Side-chain swaps in an antibody Fv against an MmcQ/YjbR family protein

The target was an MmcQ/YjbR family DNA-binding protein, possibly a single domain of it. The site was a largely helical surface with adjoining loops, mixing charged and hydrophobic side chains. All structures and binding effects were predicted, and none of the antibodies was made or assayed.

Target sequence: MADDVDAIFQRLKRLTAEAGLPDVEESTSYGNPALKVGGKSFVAVKNAETIVISISLDDKEHLLEMAPDVYFQTDHYVGWPHLPVRAAVIGDEELRLRLIGAWLFRAPKKLAAGFKDQARS

Starting Fv: VH: QVQLVQSGAEVKKPGSSVKVSCKASGGSPKFVSYHWVRQAPGQGLEWMGGILAVYGIADYNQRFKGRVTITADESTSTAYMELSSLRSEDTAVYYCARRYFLDNDSRGLDYWGQGTLVTVSS VL: DIVMTQTPLSLSVTPGQPASISCRSSQSLVDSAGPTFLHWYLQKPGQSPQLLIYFVSNRASGVPDRFSGSGSGTDFTLKISRVEAEDVGVYYCMQPYSNSITFGQGTKLEIK

The two are predicted to dock like this:
């Protein structure tokens, strides 16, 4: 239902704020809520069950192998830097860490470097 | 099988800096964080900070903010902690510890280094 | 930061008798996936800390079944059903739920 999609999106907004990720913009694509950095989507809510994160192909392969109960793939995503995530299964701590990775994957290099420097101080 | 091996003991003067290393022998999974925990003589454990090794993102205990820098080198599976502006109360054993951050397998700090004694002589 | 408060800070126990250590967190440690991010460590004399119990009640590899953990939300307990000489050391509760890890003050267990 639409309430479930909104609940997932509010969760994503909260966790990105908790992680201190700068320059996050809310966006909508074909009625699906998404978060962007530098004009690029790094996470979206596909439906009431599924979050899709941006991720390197190497990290995607690792997560699919190590945690198939949480992460999955359909033929649509094979070969692309997008990873479906079961929203009801992934915990807030792990999701927060994946959002950091997704943001870093898409962020402009200067912005990412600035964030890493600020996080250390 | 994983062992965290730390650099050796150090004696430092007040106002100087110390850098301690922590190498994960036998390799490390991608999604780990390395943490630095210190223990002054006769005292409890105090978390200083940690680093998400795969992302290079460090987070610090505010008590040490501005004095501690934590880095990691993924190619050598080594984490580093540098503490500047040393004071006599910084005399402690400094431990590194590792955390694996997949929720259902995250069992806290499951591997610890042997500790590095840092003595700050006033 | 999440404050972790242990009681008692010191225990002196006759061998074979039970021991109980309490830990209270200033915030809930329950994650949205359901696990509770509360762990127990034992630091034996002259050693690095070692994981004893994870997620409230799960014994780490090699930990005898006389150790048990329980609790919920903010209140947690470590029990030793029959204390042995090898159990001496300092016990710490710890939460890694926030990125700002915190330990309890430690509970020193000695044999009487």
């Amino acid at each position: 239902m639409a309430d479930d999609v909104d609940a997932i999106f509010q969760r994503l907004k909260r966790l990105t704020a908790e992680a201190g990720l700068p320059d996050v913009e809310e966006s909508t694509s074909y009625g699906n809520p998404a978060l962007k950095v530098g004009g690029k989507s790094f996470v979206a809510v596909k439906n009431a069950e599924t979050i899709v994160i941006s991720i390197s192909l190497d990290d995607k392969e690792h997560l699919l192998e190590m945690a198939p109960d949480v992460y999955f793939q359909t033929d649509h995503y094979v070969g692309w830097p997008h990873l479906p995530v079961r929203a009801a299964v992934i915990g807030d701590e792990e999701l927060r860490l994946r959002l950091i990775g997704a943001w870093l994957f898409r962020a402009p290099k200067k912005l990412a470097a600035g964030f890493k420097d600020q996080a250390r101080s | 099988q994983v062992q965290l091996v730390q650099s050796g003991a150090e004696v430092k003067k007040p106002g100087s800096s110390v850098k301690v290393s922590c190498k994960a022998s036998g390799g490390s999974p991608k999604f780990v964080s390395y943490h630095w925990v210190r223990q002054a003589p006769g005292q409890g454990l105090e978390w200083m900070g940690g680093i998400l090794a795969v992302y290079g993102i460090a987070d610090y205990n505010q008590r040490f903010k501005g004095r501690v820098t934590i880095t990691a080198d993924e190619s050598t599976s080594t984490a580093y902690m540098e503490l500047s502006s040393l004071r006599s109360e910084d005399t402690a054993v400094y431990y590194c510890a590792r955390r694996y951050f997949l929720d259902n397998d995250s069992r806290g700090l499951d591997y610890w280094g042997q500790g590095t004694l840092v003595t700050v002589s006033s | 930061d999440i404050v972790m408060t242990q009681t008692p800070l010191s225990l002196s126990v006759t061998p074979g008798q039970p021991a109980s250590i309490s830990c209270r967190s200033s915030q809930s440690l329950v994650d949205s996936a359901g696990p509770t991010f509360l762990h127990w460590y034992l630091q034996k004399p002259g050693q690095s800390p070692q994981l004893l119990i994870y997620f409230v009640s799960n014994r780490a590899s090699g930990v005898p079944d006389r150790f048990s953990g329980s609790g919920s939300g903010t209140d947690f307990t470590l029990k030793i059903s029959r204390v042995e000489a090898e159990d001496v050391g300092v016990y710490y509760c710890m939460q890694p739920y926030s990125n700002s890890i915190t330990f309890g003050q430690g509970t020193k267990l000695e044999i009487k």

Antibody residues carry the prefix H: (heavy) or L: (light), target residues carry none, and numbering is sequential along each chain. Each variant was built from and compared with the reference, the best design up to that point.

Pairing H:Tyr55→Gln with L:Phe37→Tyr made predicted affinity fall sharply. In the starting design, H:Tyr55 in CDR-H2 lay against Gly101 and Leu104 and hydrogen-bonded to the Leu97 backbone, while L:Phe37 in CDR-L1 touched Glu93. The variant could not be placed reliably on the target, so loss of the CDR-H2 ring was only a possible cause.

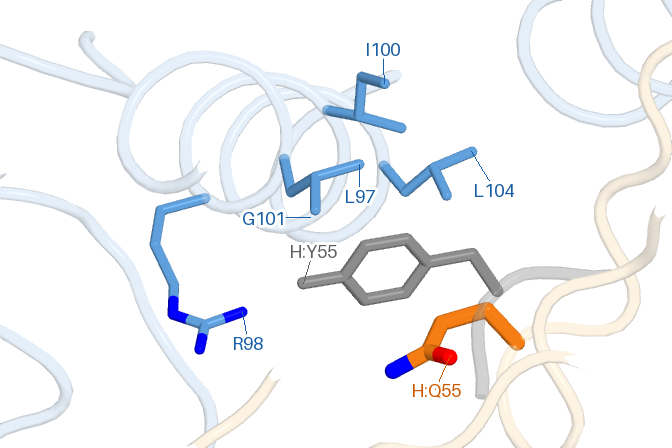
H:Tyr55→Gln is shown on the reference pose near Leu97, Gly101 and Leu104, with the old side chain gray, the new one orange and target residues blue. In every panel, a dashed line is a polar contact in that particular model; the text counts only contacts that most of the models share.

With H:Asp103→Gly in CDR-H3, predicted affinity rose. The aspartate had hydrogen-bonded to the backbones of Gly91 and Glu94, but held its negative charge close to Glu93 and Glu94. Glycine kept a main-chain hydrogen bond to Glu94 and probably relieved that repulsion. Elsewhere, H:Leu102 gained contact with Met66 and Ala67, and H:Tyr55 lost its bond to Leu97. This variant became the reference.

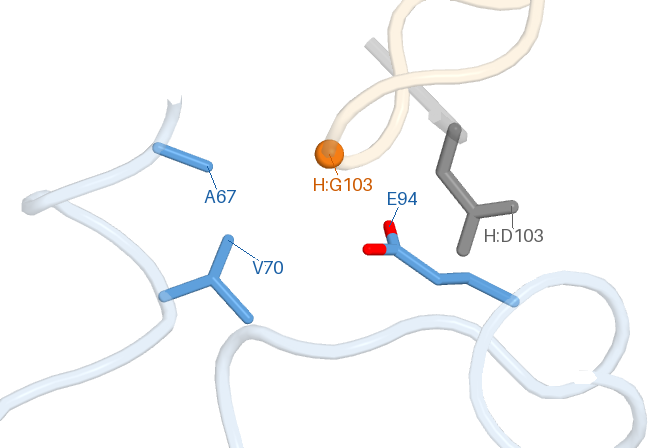
H:Asp103→Gly is shown on the new pose with Ala67, Val70 and Glu94.

Combining H:Tyr55→His with L:Phe37→Asp brought a large fall in predicted affinity. In the reference, H:Tyr55 hydrogen-bonded to Arg98 and rested against Ile100, Gly101 and Leu104. No dependable binding mode emerged for the variant. Histidine may have covered that patch poorly, and an aspartate at L:37 could have been repelled by Glu93.

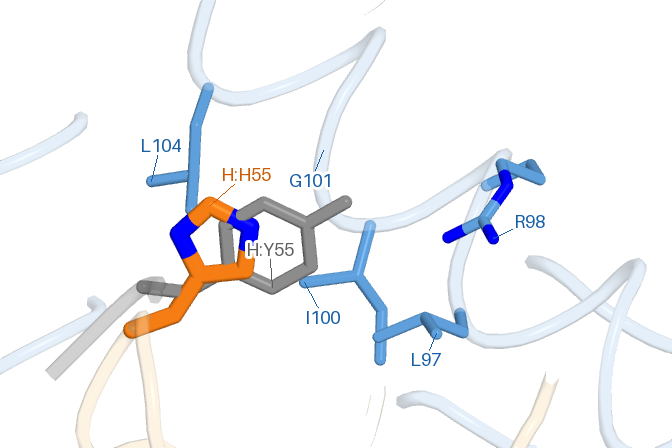
H:Tyr55→His is shown beside Arg98, Ile100, Gly101 and Leu104.

After H:Arg99→Ser and H:Gly103→Tyr, both in CDR-H3, predicted affinity fell. Serine made no lasting contact in place of the arginine's salt bridge to Glu93. Tyrosine leaned on Glu94 without the glycine's main-chain hydrogen bond, and H:Leu102 lost contact with Ala67. Either swap could have been responsible.

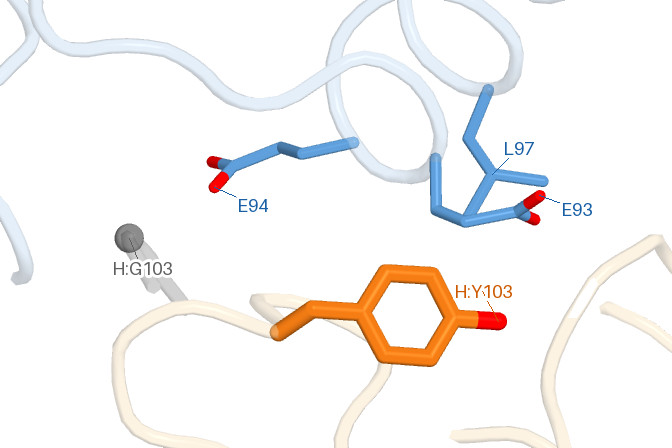
H:Gly103→Tyr is shown on the new pose with Glu93, Glu94 and Leu97.

H:Phe31→Tyr together with H:Arg99→Thr left predicted affinity essentially unchanged. The CDR-H1 tyrosine met Asp59, His62, Leu63 and Arg98, just as phenylalanine had. The Glu93 salt bridge and the contact between H:Leu102 and Ala67 again disappeared, suggesting that these losses alone did not explain the preceding fall.

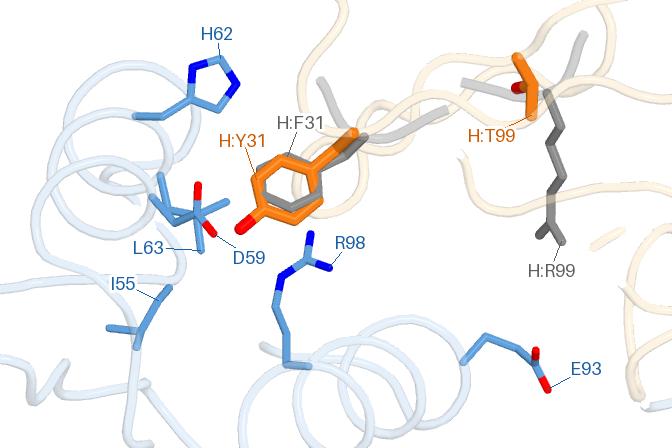
H:Phe31→Tyr and H:Arg99→Thr are shown with Asp59, His62, Leu63, Glu93 and Arg98.

For H:Tyr55→Arg with H:Arg99→Trp, predicted affinity fell steeply. The swaps replaced the ring over Gly101 and Leu104 with a flexible cation, and the charged partner of Glu93 with a bulky neutral ring. Either might have fitted badly, but the modelled complex was too uncertain to reveal new contacts.

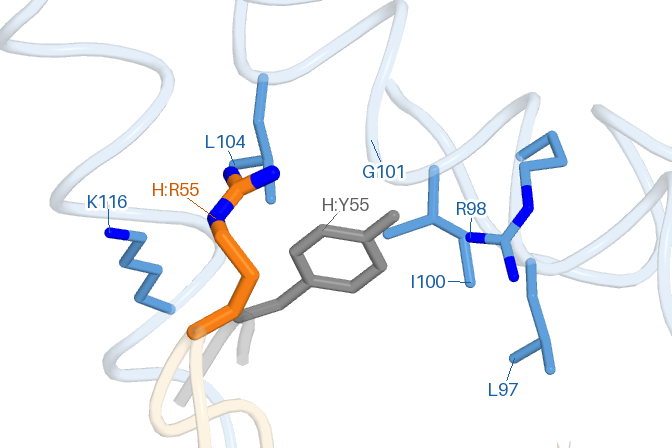
H:Tyr55→Arg is shown on the reference pose near Arg98, Gly101, Leu104 and Lys116.

When H:Phe31→Tyr was made alone, predicted affinity stayed about level. Here tyrosine hydrogen-bonded to Asp59 and remained against His62 but no longer met Leu63 or Arg98, apparently an even trade. By inference, the earlier threonine at H:99 had also cost little.

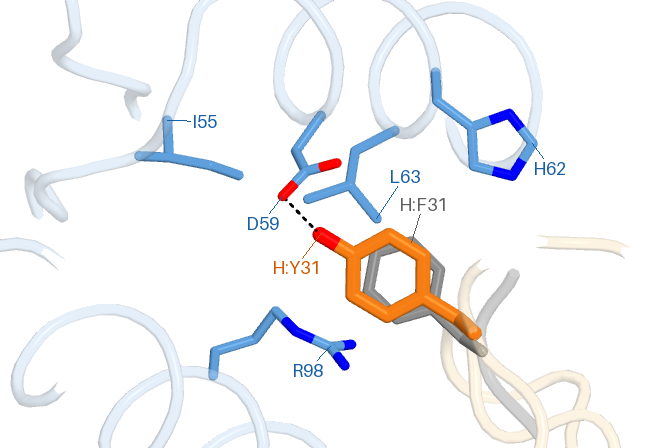
H:Phe31→Tyr is shown among Ile55, Asp59, His62, Leu63 and Arg98.

In the variant carrying H:Tyr55→Leu and H:Leu102→Tyr, predicted affinity fell. Leucine at H:55 still reached Gly101 and Leu104 but gave up Ile100 and the hydrogen bond to Arg98. The new CDR-H3 tyrosine kept Met66, left Ala67, touched Leu63 and hydrogen-bonded to His62, while the H:Phe101 backbone bonded to Arg98. These additions apparently did not offset the losses.

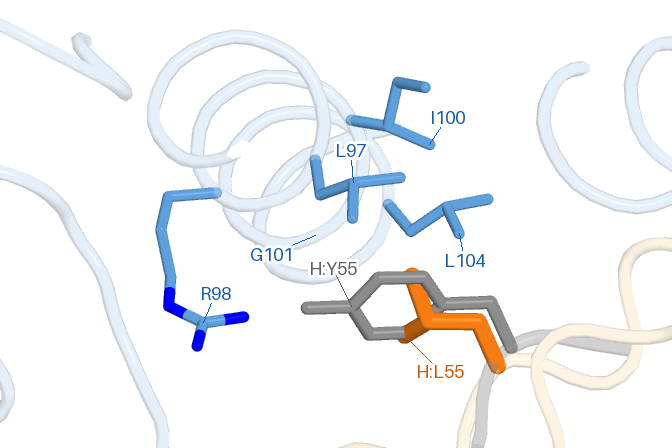
H:Tyr55→Leu is shown with Arg98, Ile100, Gly101 and Leu104.

Introducing H:Ile57→Val and H:Phe101→Ile produced a rise in predicted affinity. In CDR-H2, valine retained Phe115 while dropping the isoleucine's contacts with Lys116 and Arg120. In CDR-H3, H:Ile101 preserved the contact with Leu97 and added a main-chain hydrogen bond to Arg98. Smaller hydrophobic side chains may have let the loops settle more comfortably, although neither swap was isolated. Both were carried into the new reference.

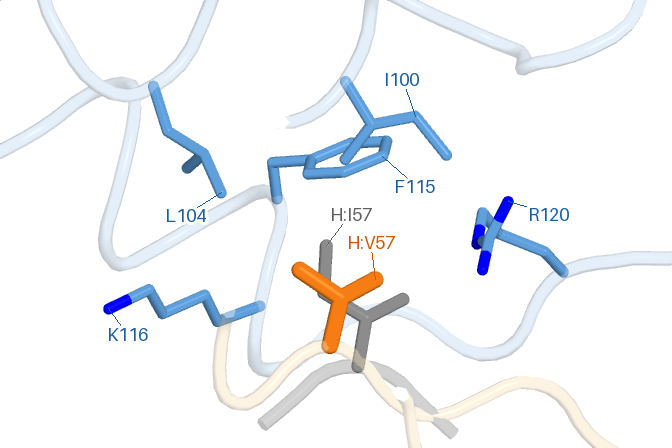
H:Ile57→Val is shown near Phe115, Lys116 and Arg120.

With H:Arg99→Lys and L:Phe37→Leu, predicted affinity rose. Lysine maintained the salt bridge to Glu93, which leucine now only grazed. H:Tyr60 gained contact with Arg120, H:Ile101 reached Glu94, and H:Tyr55 exchanged its Arg98 hydrogen bond for one from its own backbone to Lys116. Bonds from L:Asp31 to the Glu93 backbone and from L:Ser32 to Arg11 were lost. The benefit may have come from this broad readjustment, and the variant became the reference.

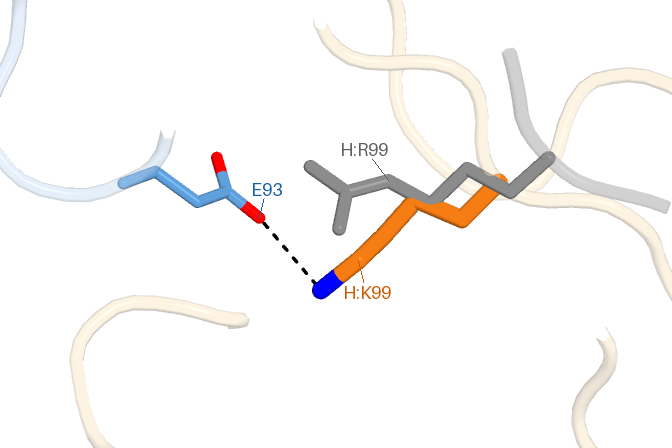
H:Arg99→Lys is shown with Glu93.

The light-chain pair L:Asp31→Ser and L:Tyr97→Phe led to a fall in predicted affinity. Serine removed a negative charge near Asp92, but also gave up the hydrogen bond to that residue's backbone and the contact with Gly91. In CDR-L3, phenylalanine lacked the tyrosine's main-chain bond to Arg96. New hydrogen bonds from H:Asn104 to the Val89 and Gly91 backbones, and from H:Ser106 to Glu93, evidently did not compensate.

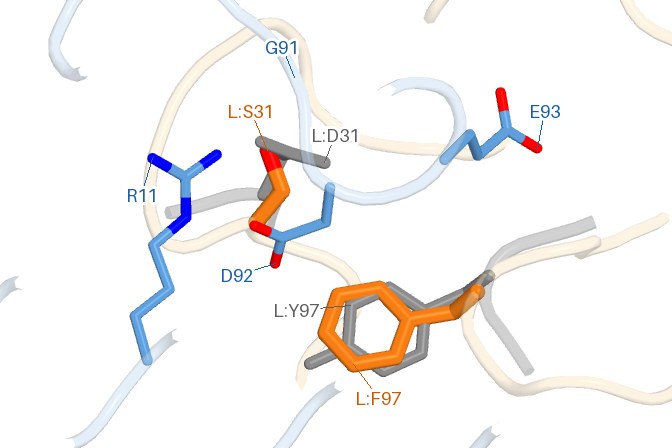
L:Asp31→Ser and L:Tyr97→Phe are shown with Arg11, Gly91, Asp92 and Glu93.

When H:Phe31→His accompanied H:Tyr55→Ala, predicted affinity fell markedly. Histidine stayed against His62 and Leu63 and hydrogen-bonded to Arg98, but lost Asp59. Alanine scarcely reached Leu104 or Lys116, while elsewhere H:Ser106 gained a bond to Glu93. Uncovering the surface beneath the tyrosine was a plausible cause, though histidine may have contributed.

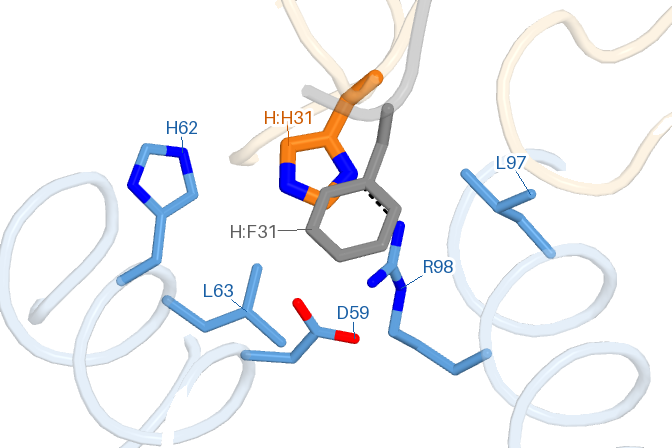
H:Phe31→His is shown among Asp59, His62, Leu63, Leu97 and Arg98.

H:Val57→Ile plus L:Ala33→Ser made predicted affinity fall. The restored isoleucine touched Lys116 as well as Phe115, and H:Tyr55 lost its main-chain bond to Lys116, possibly through crowding. In CDR-L1, alanine had sat against Ala88, whereas serine only brushed that loop and Arg11. L:Pro96 also parted from Glu93, while H:Lys30 gained a salt bridge to Asp58.

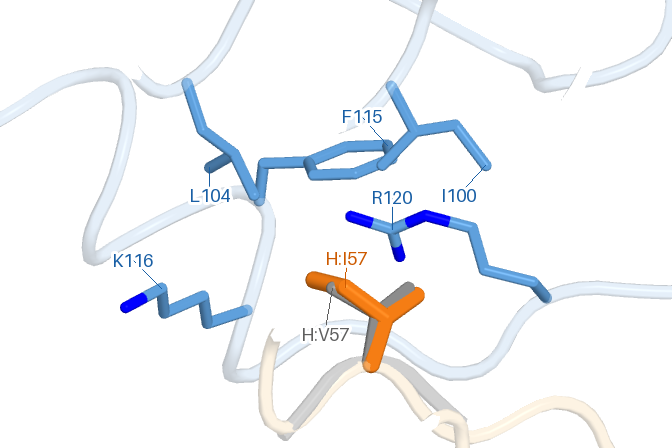
H:Val57→Ile is shown near Leu104, Phe115, Lys116 and Arg120.

Following H:Leu102→Asp and L:Pro96→Tyr, predicted affinity fell far below that of the reference. The leucine had covered Met66 and Ala67, and the CDR-L3 proline had lain against Glu93. No trustworthy complex was obtained. A charge on that nonpolar patch was probably unfavorable, and replacing proline may have reshaped its loop.

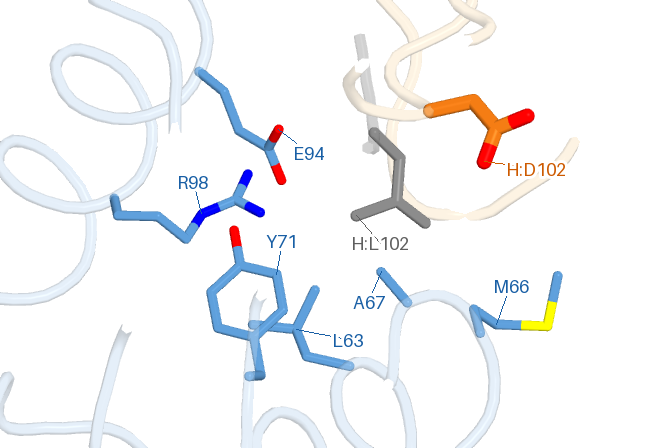
H:Leu102→Asp is shown on the reference pose near Leu63, Met66, Ala67 and Glu94.

The best design overall carried H:Ile57→Val, H:Arg99→Lys, H:Phe101→Ile, H:Asp103→Gly and L:Phe37→Leu. Its predicted affinity was far above that of the starting Fv, and its interface was modelled with confidence.

Best design: VH: QVQLVQSGAEVKKPGSSVKVSCKASGGSPKFVSYHWVRQAPGQGLEWMGGILAVYGVADYNQRFKGRVTITADESTSTAYMELSSLRSEDTAVYYCARKYILGNDSRGLDYWGQGTLVTVSS VL: DIVMTQTPLSLSVTPGQPASISCRSSQSLVDSAGPTLLHWYLQKPGQSPQLLIYFVSNRASGVPDRFSGSGSGTDFTLKISRVEAEDVGVYYCMQPYSNSITFGQGTKLEIK

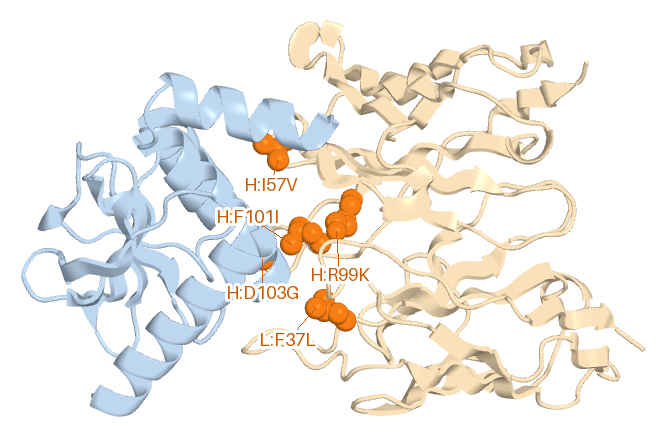
The whole complex is shown with the target pale blue, the Fv pale orange and side chains that differ from the start as orange spheres.

Taken together, the predictions favored hydrophobic coverage of the target's helices by the heavy chain. That meant tyrosine at H:55 over Gly101 and Leu104, phenylalanine or tyrosine at H:31 against His62, and leucine at H:102 on Met66 and Ala67. Valine at H:57 and isoleucine at H:101 were favored as a pair. Beside acidic Glu93 and Glu94, the preference was for glycine at H:103, and for lysine at H:99 together with leucine at L:37, although a salt bridge from H:99 appeared dispensable. The favored light chain kept L:Asp31 and L:Ser32 bonded to Asp92, L:Ala33 against Ala88, L:Pro96 against Glu93 and the L:Tyr97 backbone bonded to Arg96.

The predictions argued against negative charge near the glutamate pair or on the Met66 patch, against bulk at H:103, and against replacing H:Tyr55. Every variant lacking that tyrosine lost predicted affinity, though each carried a second swap. Among these cautions, only the one against aspartate at H:103 rested on an isolated swap.